The starting design is a nanobody (VHH) modeled against a YCII-related domain-containing protein from Alphaproteobacteria. It sits where the target's helices meet its strands, with CDR1 spanning both, CDR2 resting on a helix and nearby loops, and CDR3 against a strand. All binding effects here are estimated from computed structures, and none has been tested in the lab.

Target sequence: MALLSEGQHLFVAELSYLAPMEEVDALIGPHRAFLKDQYAAGHFLASGAKVPRDGGVIIAIGTDIEEIEALFRLDPFYTSGVAQYRVIEFNPTMVADGLR

Starting nanobody: QVQLQESGGGLVQAGGSLRLSCAASGRGLLSYVFGWYRQAPGKEREFVATIINPRRTNYADSVKGRFTISRDNAKNTVYLQMNSLKPEDTAVYYCAAGRLEIGIVNGNYEEDYQYWGQGTQVTVSS

In silico complex, binder last:
Amino acid sequence: MALLSEGQHLFVAELSYLAPMEEVDALIGPHRAFLKDQYAAGHFLASGAKVPRDGGVIIAIGTDIEEIEALFRLDPFYTSGVAQYRVIEFNPTMVADGLR
Amino acid sequence: QVQLQESGGGLVQAGGSLRLSCAASGRGLLSYVFGWYRQAPGKEREFVATIINPRRTNYADSVKGRFTISRDNAKNTVYLQMNSLKPEDTAVYYCAAGRLEIGIVNGNYEEDYQYWGQGTQVTVSS
Repeated sequence: MALLSEGQHLFVAELSYLAPMEEVDALIGPHRAFLKDQYAAGHFLASGAKVPRDGGVIIAIGTDIEEIEALFRLDPFYTSGVAQYRVIEFNPTMVADGLR
Repeated sequence: QVQLQESGGGLVQAGGSLRLSCAASGRGLLSYVFGWYRQAPGKEREFVATIINPRRTNYADSVKGRFTISRDNAKNTVYLQMNSLKPEDTAVYYCAAGRLEIGIVNGNYEEDYQYWGQGTQVTVSS
């Protein structure tokens, strides 16, 4: 039951809200549906609101930043314009027990 | 590294329209803001438009209502639709890309952009 296979990278996506929280909150349902689909497909490892809540973070698993960014572009937060993304890719040469 | 290639410039009569394209290539383009700047002879380069994501754009007052910036993420291409052109719009138009940092909201500042195209000439005759 490995969550992270050899050769895969992690992608840390920081989302920054560009709209008032009322507009962001109105899109939380569609945003969560997008997340659920990506978790079910095995693409996402973790996600959540930042503290303080001026955005969010998504951690994705993959091998190709172009493919992962294509998934992020499906996010209603991105397509609506309420948030913008900044993505960092890294090679996880060390991970906690249980991820592999 | 991001590479930018403008196209679509040319000579057009006042009142006409022109669409500029900026083909972007590079890694991690989702993290980038794109903009258009222009420089007329003897003048400083000036802000025209910026696009942060599909629905967040900003424009210089001199082009509002006449110019529209858009982005096709599937093609990694940014467009500038220029309508109701005036002789004063004559300039070299540059595409620019800047990596998003926390706090960048509108992309109006030239120093926010690290990558620049070669420019495409737009000439509007009376």

Numbering is sequential along each chain, with no antibody scheme. In CDR1, Leu30 lies among target Glu69, Phe72, Arg73, Tyr78 and Tyr85, while Arg27 pairs with target Glu89. Asn53 and Pro54 of CDR2 also meet target Tyr78, and Leu100 of CDR3 leans on target Gln84. This design is the first reference. Each variant is built on the current reference and compared with it, and its mutations are kept only if it ranks higher.

Mutating Leu30 to Tyr, Ser31 to His and Asn53 to Tyr gives a much poorer predicted binder. In the reference, binder Ser31 and Asn53 hydrogen-bond to the backbone of target Val87 and Ala83, respectively. Three bulky rings could disrupt those bonds and crowd the leucine's site, but the variant has no reliable pose to confirm this.

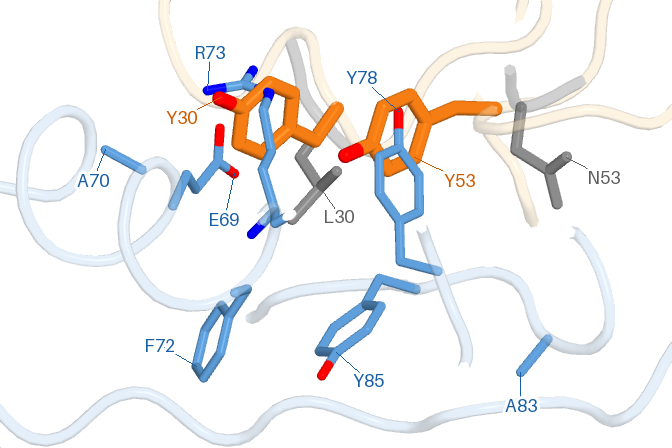
Leu30 to Tyr and Asn53 to Tyr are overlaid on the reference pose near target Phe72, Tyr78 and Tyr85, with old side chains gray, new ones orange and target residues blue. Throughout, dashed lines are the polar contacts of just the one model drawn; the text goes by what most predictions agree on, which may be fewer bonds.

With Leu29 to Gln, Leu30 to His and Ser31 to Arg, the nanobody is a far poorer predicted binder, and its placement is uncertain. Histidine is a more polar partner for the aromatics around binder Leu30, and the new arginine would sit by the like-charged target Arg86. Binder Leu29 bonds to target Glu69 through its backbone, so its side chain's role is less clear.

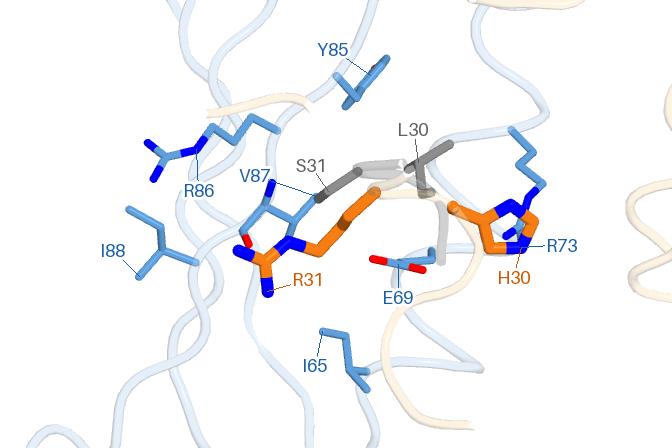
Leu30 to His and Ser31 to Arg are laid onto the reference pose beside target Glu69, Tyr85, Arg86 and Val87.

Gly107 to Tyr, on its own, makes a poorer predicted binder. This CDR3 glycine has no consistent target contact, and the variant cannot be placed with confidence, so the contacts leave the result unexplained.

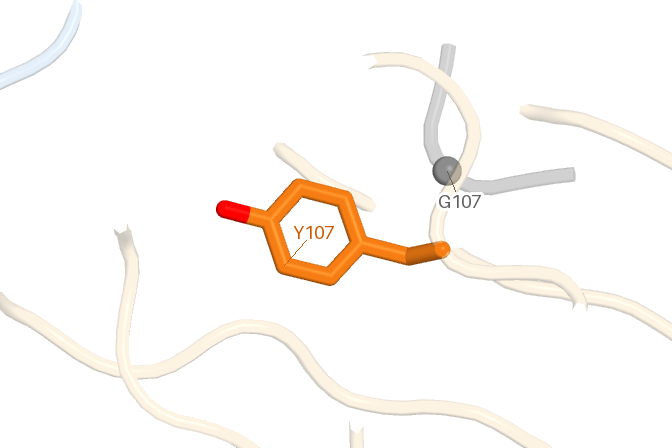
Gly107 to Tyr is shown with no target residue close enough to draw.

Changing Pro54 to Phe yields a poorer predicted binder. The proline rests against target Tyr78 and restricts the CDR2 backbone. Phenylalanine is larger and lacks that restraint, and either difference could matter, though there is no dependable pose to check.

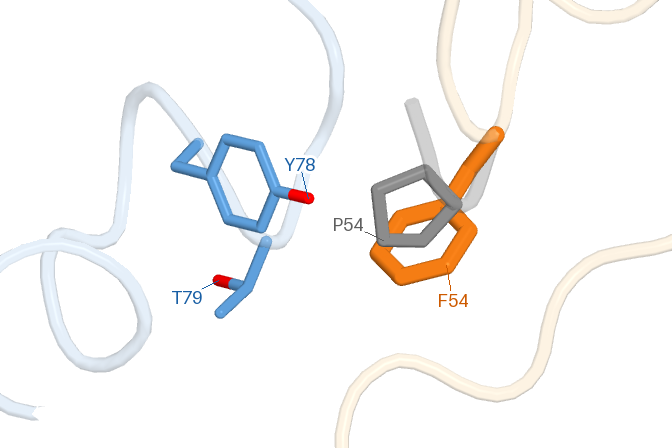
Pro54 to Phe appears beside target Tyr78 and Thr79.

The combination of Leu30 to Val, Ser31 to Thr and Arg55 to Asp is a much poorer predicted binder, with no well-defined complex. Valine may be too short to fill the leucine's site, and threonine adds a methyl near the bond to target Val87. Aspartate shortens and reverses the charge of a side chain that lay against target Ser80. Their effects cannot be separated.

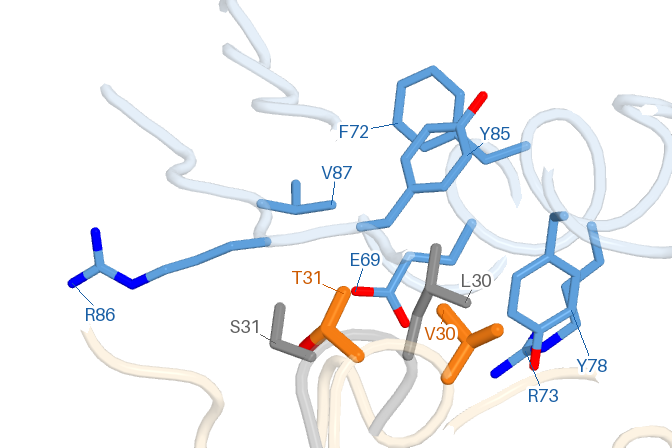
Leu30 to Val and Ser31 to Thr are superimposed on the reference pose near target Phe72, Tyr78, Tyr85 and Val87.

A variant carrying Gly28 to Asp, Leu100 to Val and Ile104 to Thr comes out as a far poorer predicted binder. In the reference, binder Gly28 grazes target Ile65 and Glu69, Leu100 meets target Gln84, and Ile104 has no steady partner. An aspartate near Glu69 could be repelled, although the uncertain pose leaves that a guess.

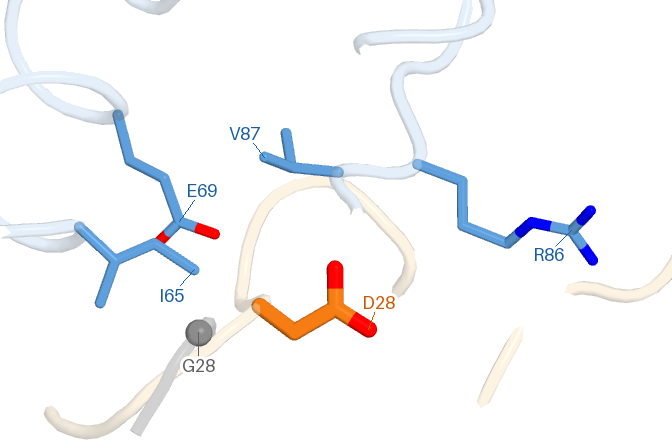
Gly28 to Asp is shown with target Ile65, Glu69, Arg86 and Val87.

Pro54 to Tyr produces a much poorer predicted binder, again without a trustworthy pose. Both aromatic replacements fall short, which suggests that the spot beside target Tyr78 suits a compact, rigid residue more than a second large ring.

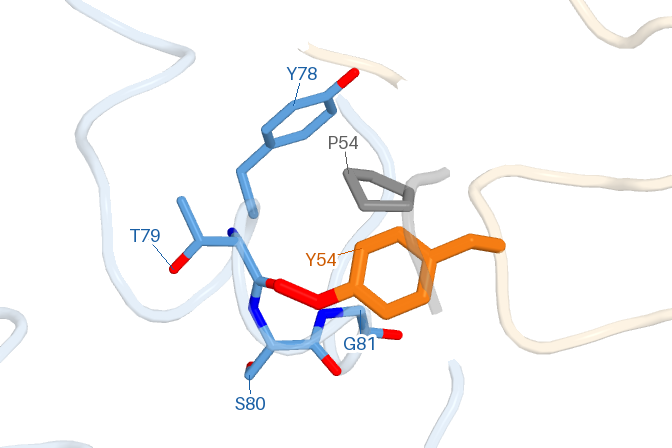
Pro54 to Tyr sits alongside target Tyr78, Thr79, Ser80 and Gly81.

Leu100 to Val, taken alone, gives a better predicted binder and becomes the reference. Where leucine pressed against target Gln84, valine only brushes Gln84, Tyr85 and Arg86, so tighter packing does not explain the gain. Beta-branched residues favor an extended backbone, which may suit a segment lying beside a target strand. The earlier triple containing this mutation therefore probably suffered from Gly28 to Asp, Ile104 to Thr or their combination.

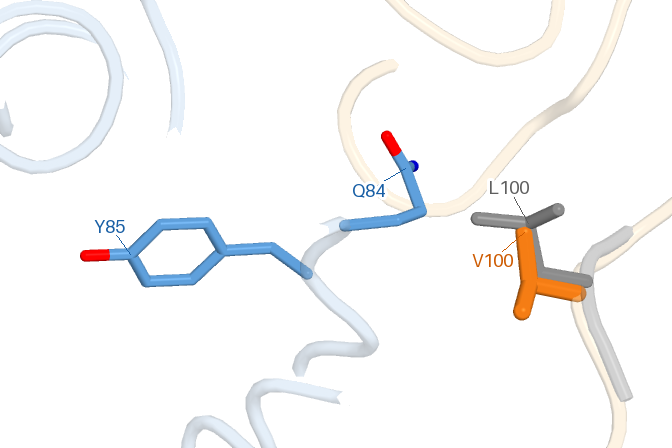
Leu100 to Val is drawn next to target Gln84 and Tyr85.

Together, Leu29 to Tyr, Tyr32 to Arg and Glu101 to Lys make a far poorer predicted binder. In the new reference, binder Glu101 forms a salt bridge with target Arg86, and binder Tyr32 lightly touches target Gln84. The variant removes that acid and adds two positive charges, so repulsion from Arg86 is plausible, but its own contacts are unresolved.

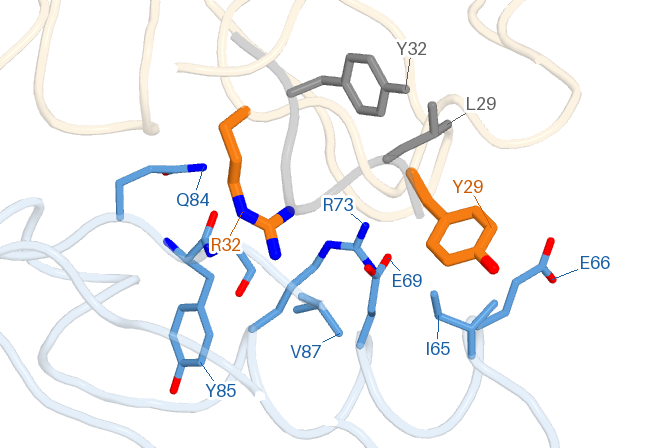
Tyr32 to Arg and Leu29 to Tyr are overlaid on the reference pose near target Glu69, Arg73, Gln84 and Arg86.

Mutating Leu30 to Asp leaves a much poorer predicted binder that cannot be reliably placed. Here position 30 is tested alone. The leucine nestles against target Phe72, Tyr78, Tyr85 and Glu69, so aspartate would have to shed water to enter a largely hydrophobic site beside another acid. A need for leucine's size and nonpolar character would also fit the variants containing tyrosine, histidine and valine here.

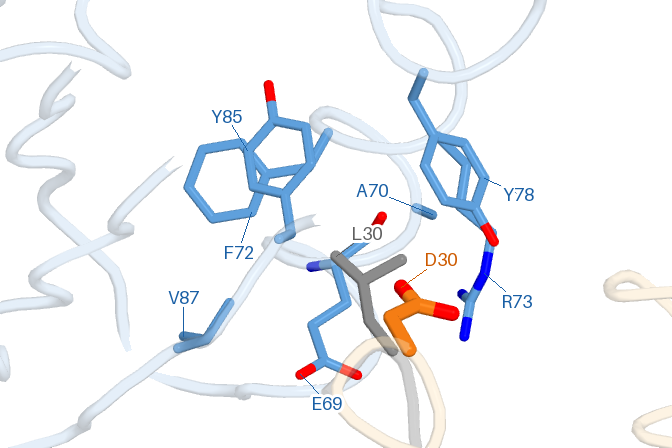
Leu30 to Asp is laid onto the reference pose among target Glu69, Phe72, Tyr78 and Tyr85.

After Arg27 to Ala, Leu29 to Ser and Val100 to Tyr, the design is a far poorer predicted binder. Alanine cannot reproduce the salt bridge from binder Arg27 to target Glu89 and offers little to cover target Ile65. That loss may contribute, but with no settled pose, the smaller residue at 29 and the larger one at 100 remain suspects too.

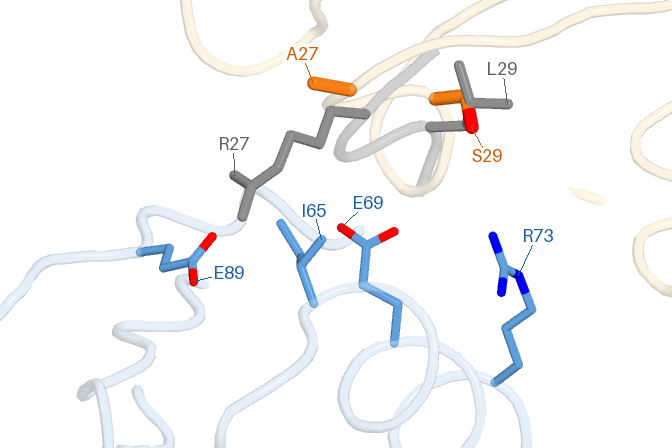
Arg27 to Ala and Leu29 to Ser are placed on the reference pose with target Ile65, Glu69, Arg73 and Glu89.

Gly28 to Asn, Val100 to Leu and Ile102 to Pro add up to a poorer predicted binder. The asparagine packs against target Ile65 and Val87 and bonds to the Val87 backbone, while binder Arg27 loses its contact with Ile65. The Leu100 backbone bonds to target Arg86, and position 102 trades a glancing contact with target Glu14 for one with Arg86. New contacts need not mean a net gain: undoing the favorable valine and disturbing Arg27 may outweigh them.

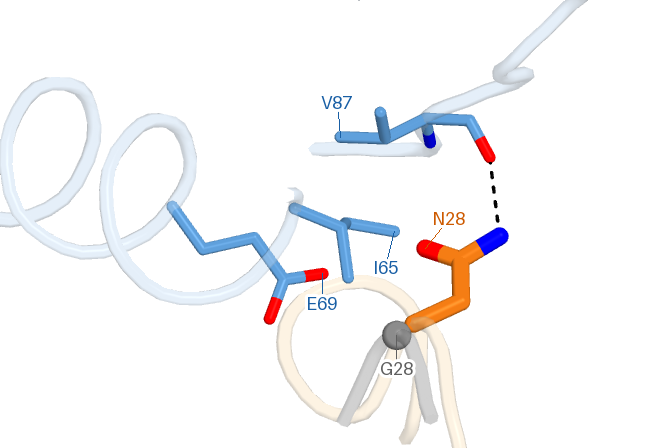
Gly28 to Asn appears with target Ile65, Glu69 and Val87.

Introducing Arg27 to Glu, Leu29 to Ser and Arg99 to Tyr results in a much poorer predicted binder with an uncertain pose. Glutamate would face target Glu89 with a like charge where there was a salt bridge. Binder Arg99 lies near the positive target Arg86, but it also bonds to the backbone of target Val87, so replacing it may cost more than it relieves.

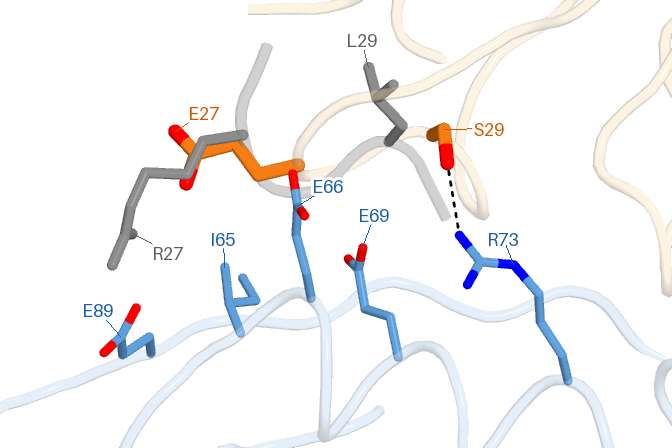
Arg27 to Glu and Leu29 to Ser are shown near target Ile65, Glu69 and Glu89.

The variant with Glu101 to Thr, Ile102 to Leu and Gly107 to Tyr is a better predicted binder, and all three mutations join Val100 in the reference. Thr101 gives up the salt bridge to target Arg86, and Leu102, like the isoleucine, only skims the surface around target Glu14. Tyr107, however, both packs against target Gln84 and hydrogen-bonds to it.

The neighbors adjust as well. Binder Val100 gains packing on target Tyr85, and the Ile104 backbone bonds to Gln84, while binder Leu30 loses its bond to that glutamine and Ile52 its packing on it. CDR3 seems to take over the hold on Gln84. Since Gly107 to Tyr alone was unfavorable, any benefit from it probably depends on the changes at positions 100 to 102.

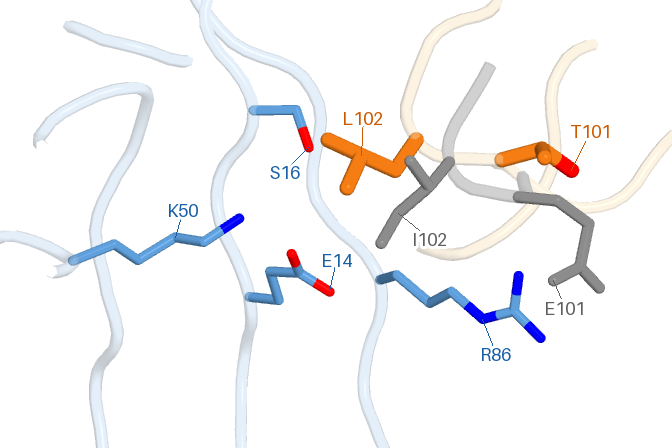
Glu101 to Thr and Ile102 to Leu are drawn with target Glu14, Ser16, Lys50 and Arg86.

Combining Ile52 to His, Val100 to Tyr and Leu102 to Gln gives a poorer predicted binder. Both new rings pack against target Leu18 and Gln84, and Gln102 bonds to target Asp54, among other added contacts. Yet position 100 no longer packs on target Tyr85 and Arg86, binder Ile104 and Tyr107 lose their bonds to Gln84, and binder Val105 comes off Leu18. The rings may be displacing a better-fitting arrangement of CDR3.

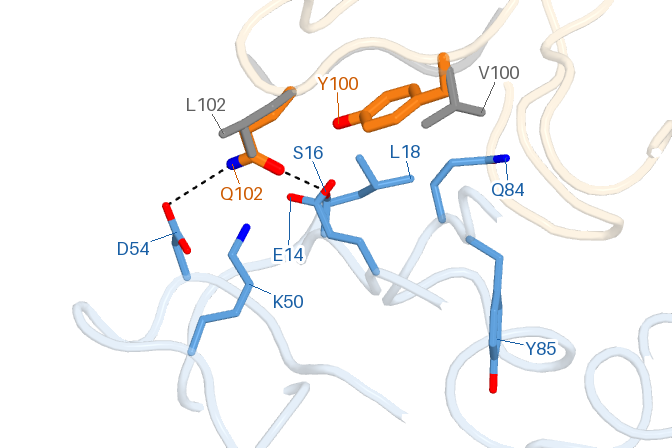
Val100 to Tyr and Leu102 to Gln appear among target Ser16, Leu18, Asp54 and Gln84.

With Val100 to Thr, Thr101 to Asn and Leu102 to Pro, the nanobody is a better predicted binder and becomes the reference. Threonine keeps valine's branched shape, its packing on target Gln84 and its backbone bond to target Arg86, and adds a hydrogen bond to the backbone of target Tyr85. Position 101 goes from light contact to a backbone bond with Gln84. Pro102 still makes only faint contacts and may stiffen the loop. The extra hydrogen bonds are a reasonable explanation, though no single mutation can be credited.

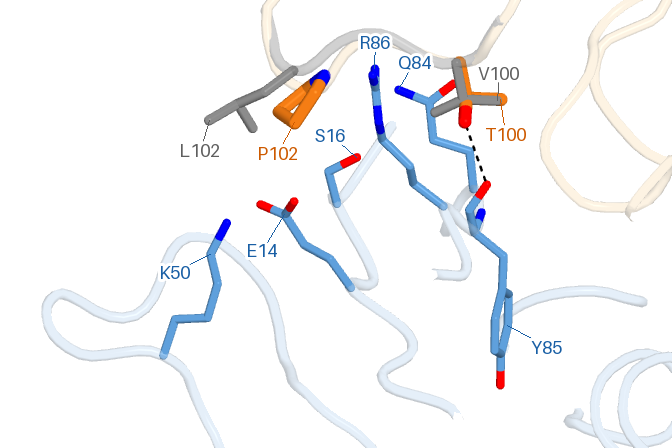
Val100 to Thr and Leu102 to Pro are shown beside target Glu14, Gln84, Tyr85 and Arg86.

This variant is the best of the series and a far better predicted binder than the start. It differs only in CDR3, carrying Leu100 to Thr, Glu101 to Asn, Ile102 to Pro and Gly107 to Tyr.

Its sequence is: QVQLQESGGGLVQAGGSLRLSCAASGRGLLSYVFGWYRQAPGKEREFVATIINPRRTNYADSVKGRFTISRDNAKNTVYLQMNSLKPEDTAVYYCAAGRTNPGIVNYNYEEDYQYWGQGTQVTVSS

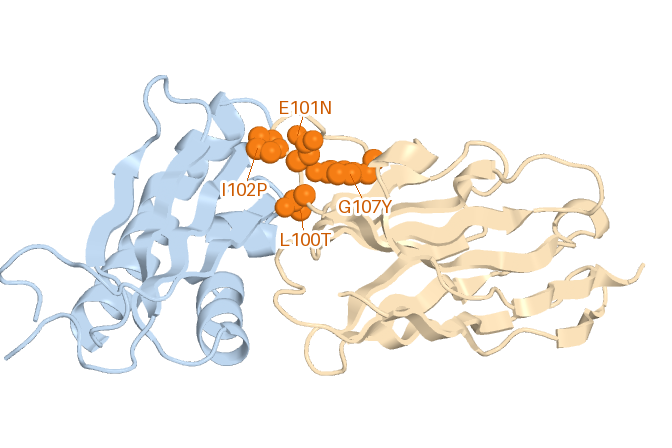
The whole final complex is shown with the target pale blue, the binder pale orange and the side chains that differ from the start as orange spheres.

For this target, the predictions favor a leucine at binder position 30, set among target Phe72, Tyr78 and Tyr85, and a compact proline at 54 against Tyr78. The best model also keeps Arg27 opposite target Glu89, with Arg99 and the small polar Ser31 and Asn53 bonding to the target backbone, although these four were changed only in combinations. In CDR3, the predictions favor a small beta-branched residue at 100 beside the target strand from Gln84 to Arg86. They also favor a loop that surrounds Gln84 with backbone bonds from 101 and 104 and, in that setting, a tyrosine at 107.

The clearest things to avoid are an acid at 30 and aromatic rings at 54. Less directly, the predictions argue against bulk at 31 or 100, added like charges facing target Glu69, Arg86 or Glu89, and new contacts that come at the expense of CDR3's hold on Gln84.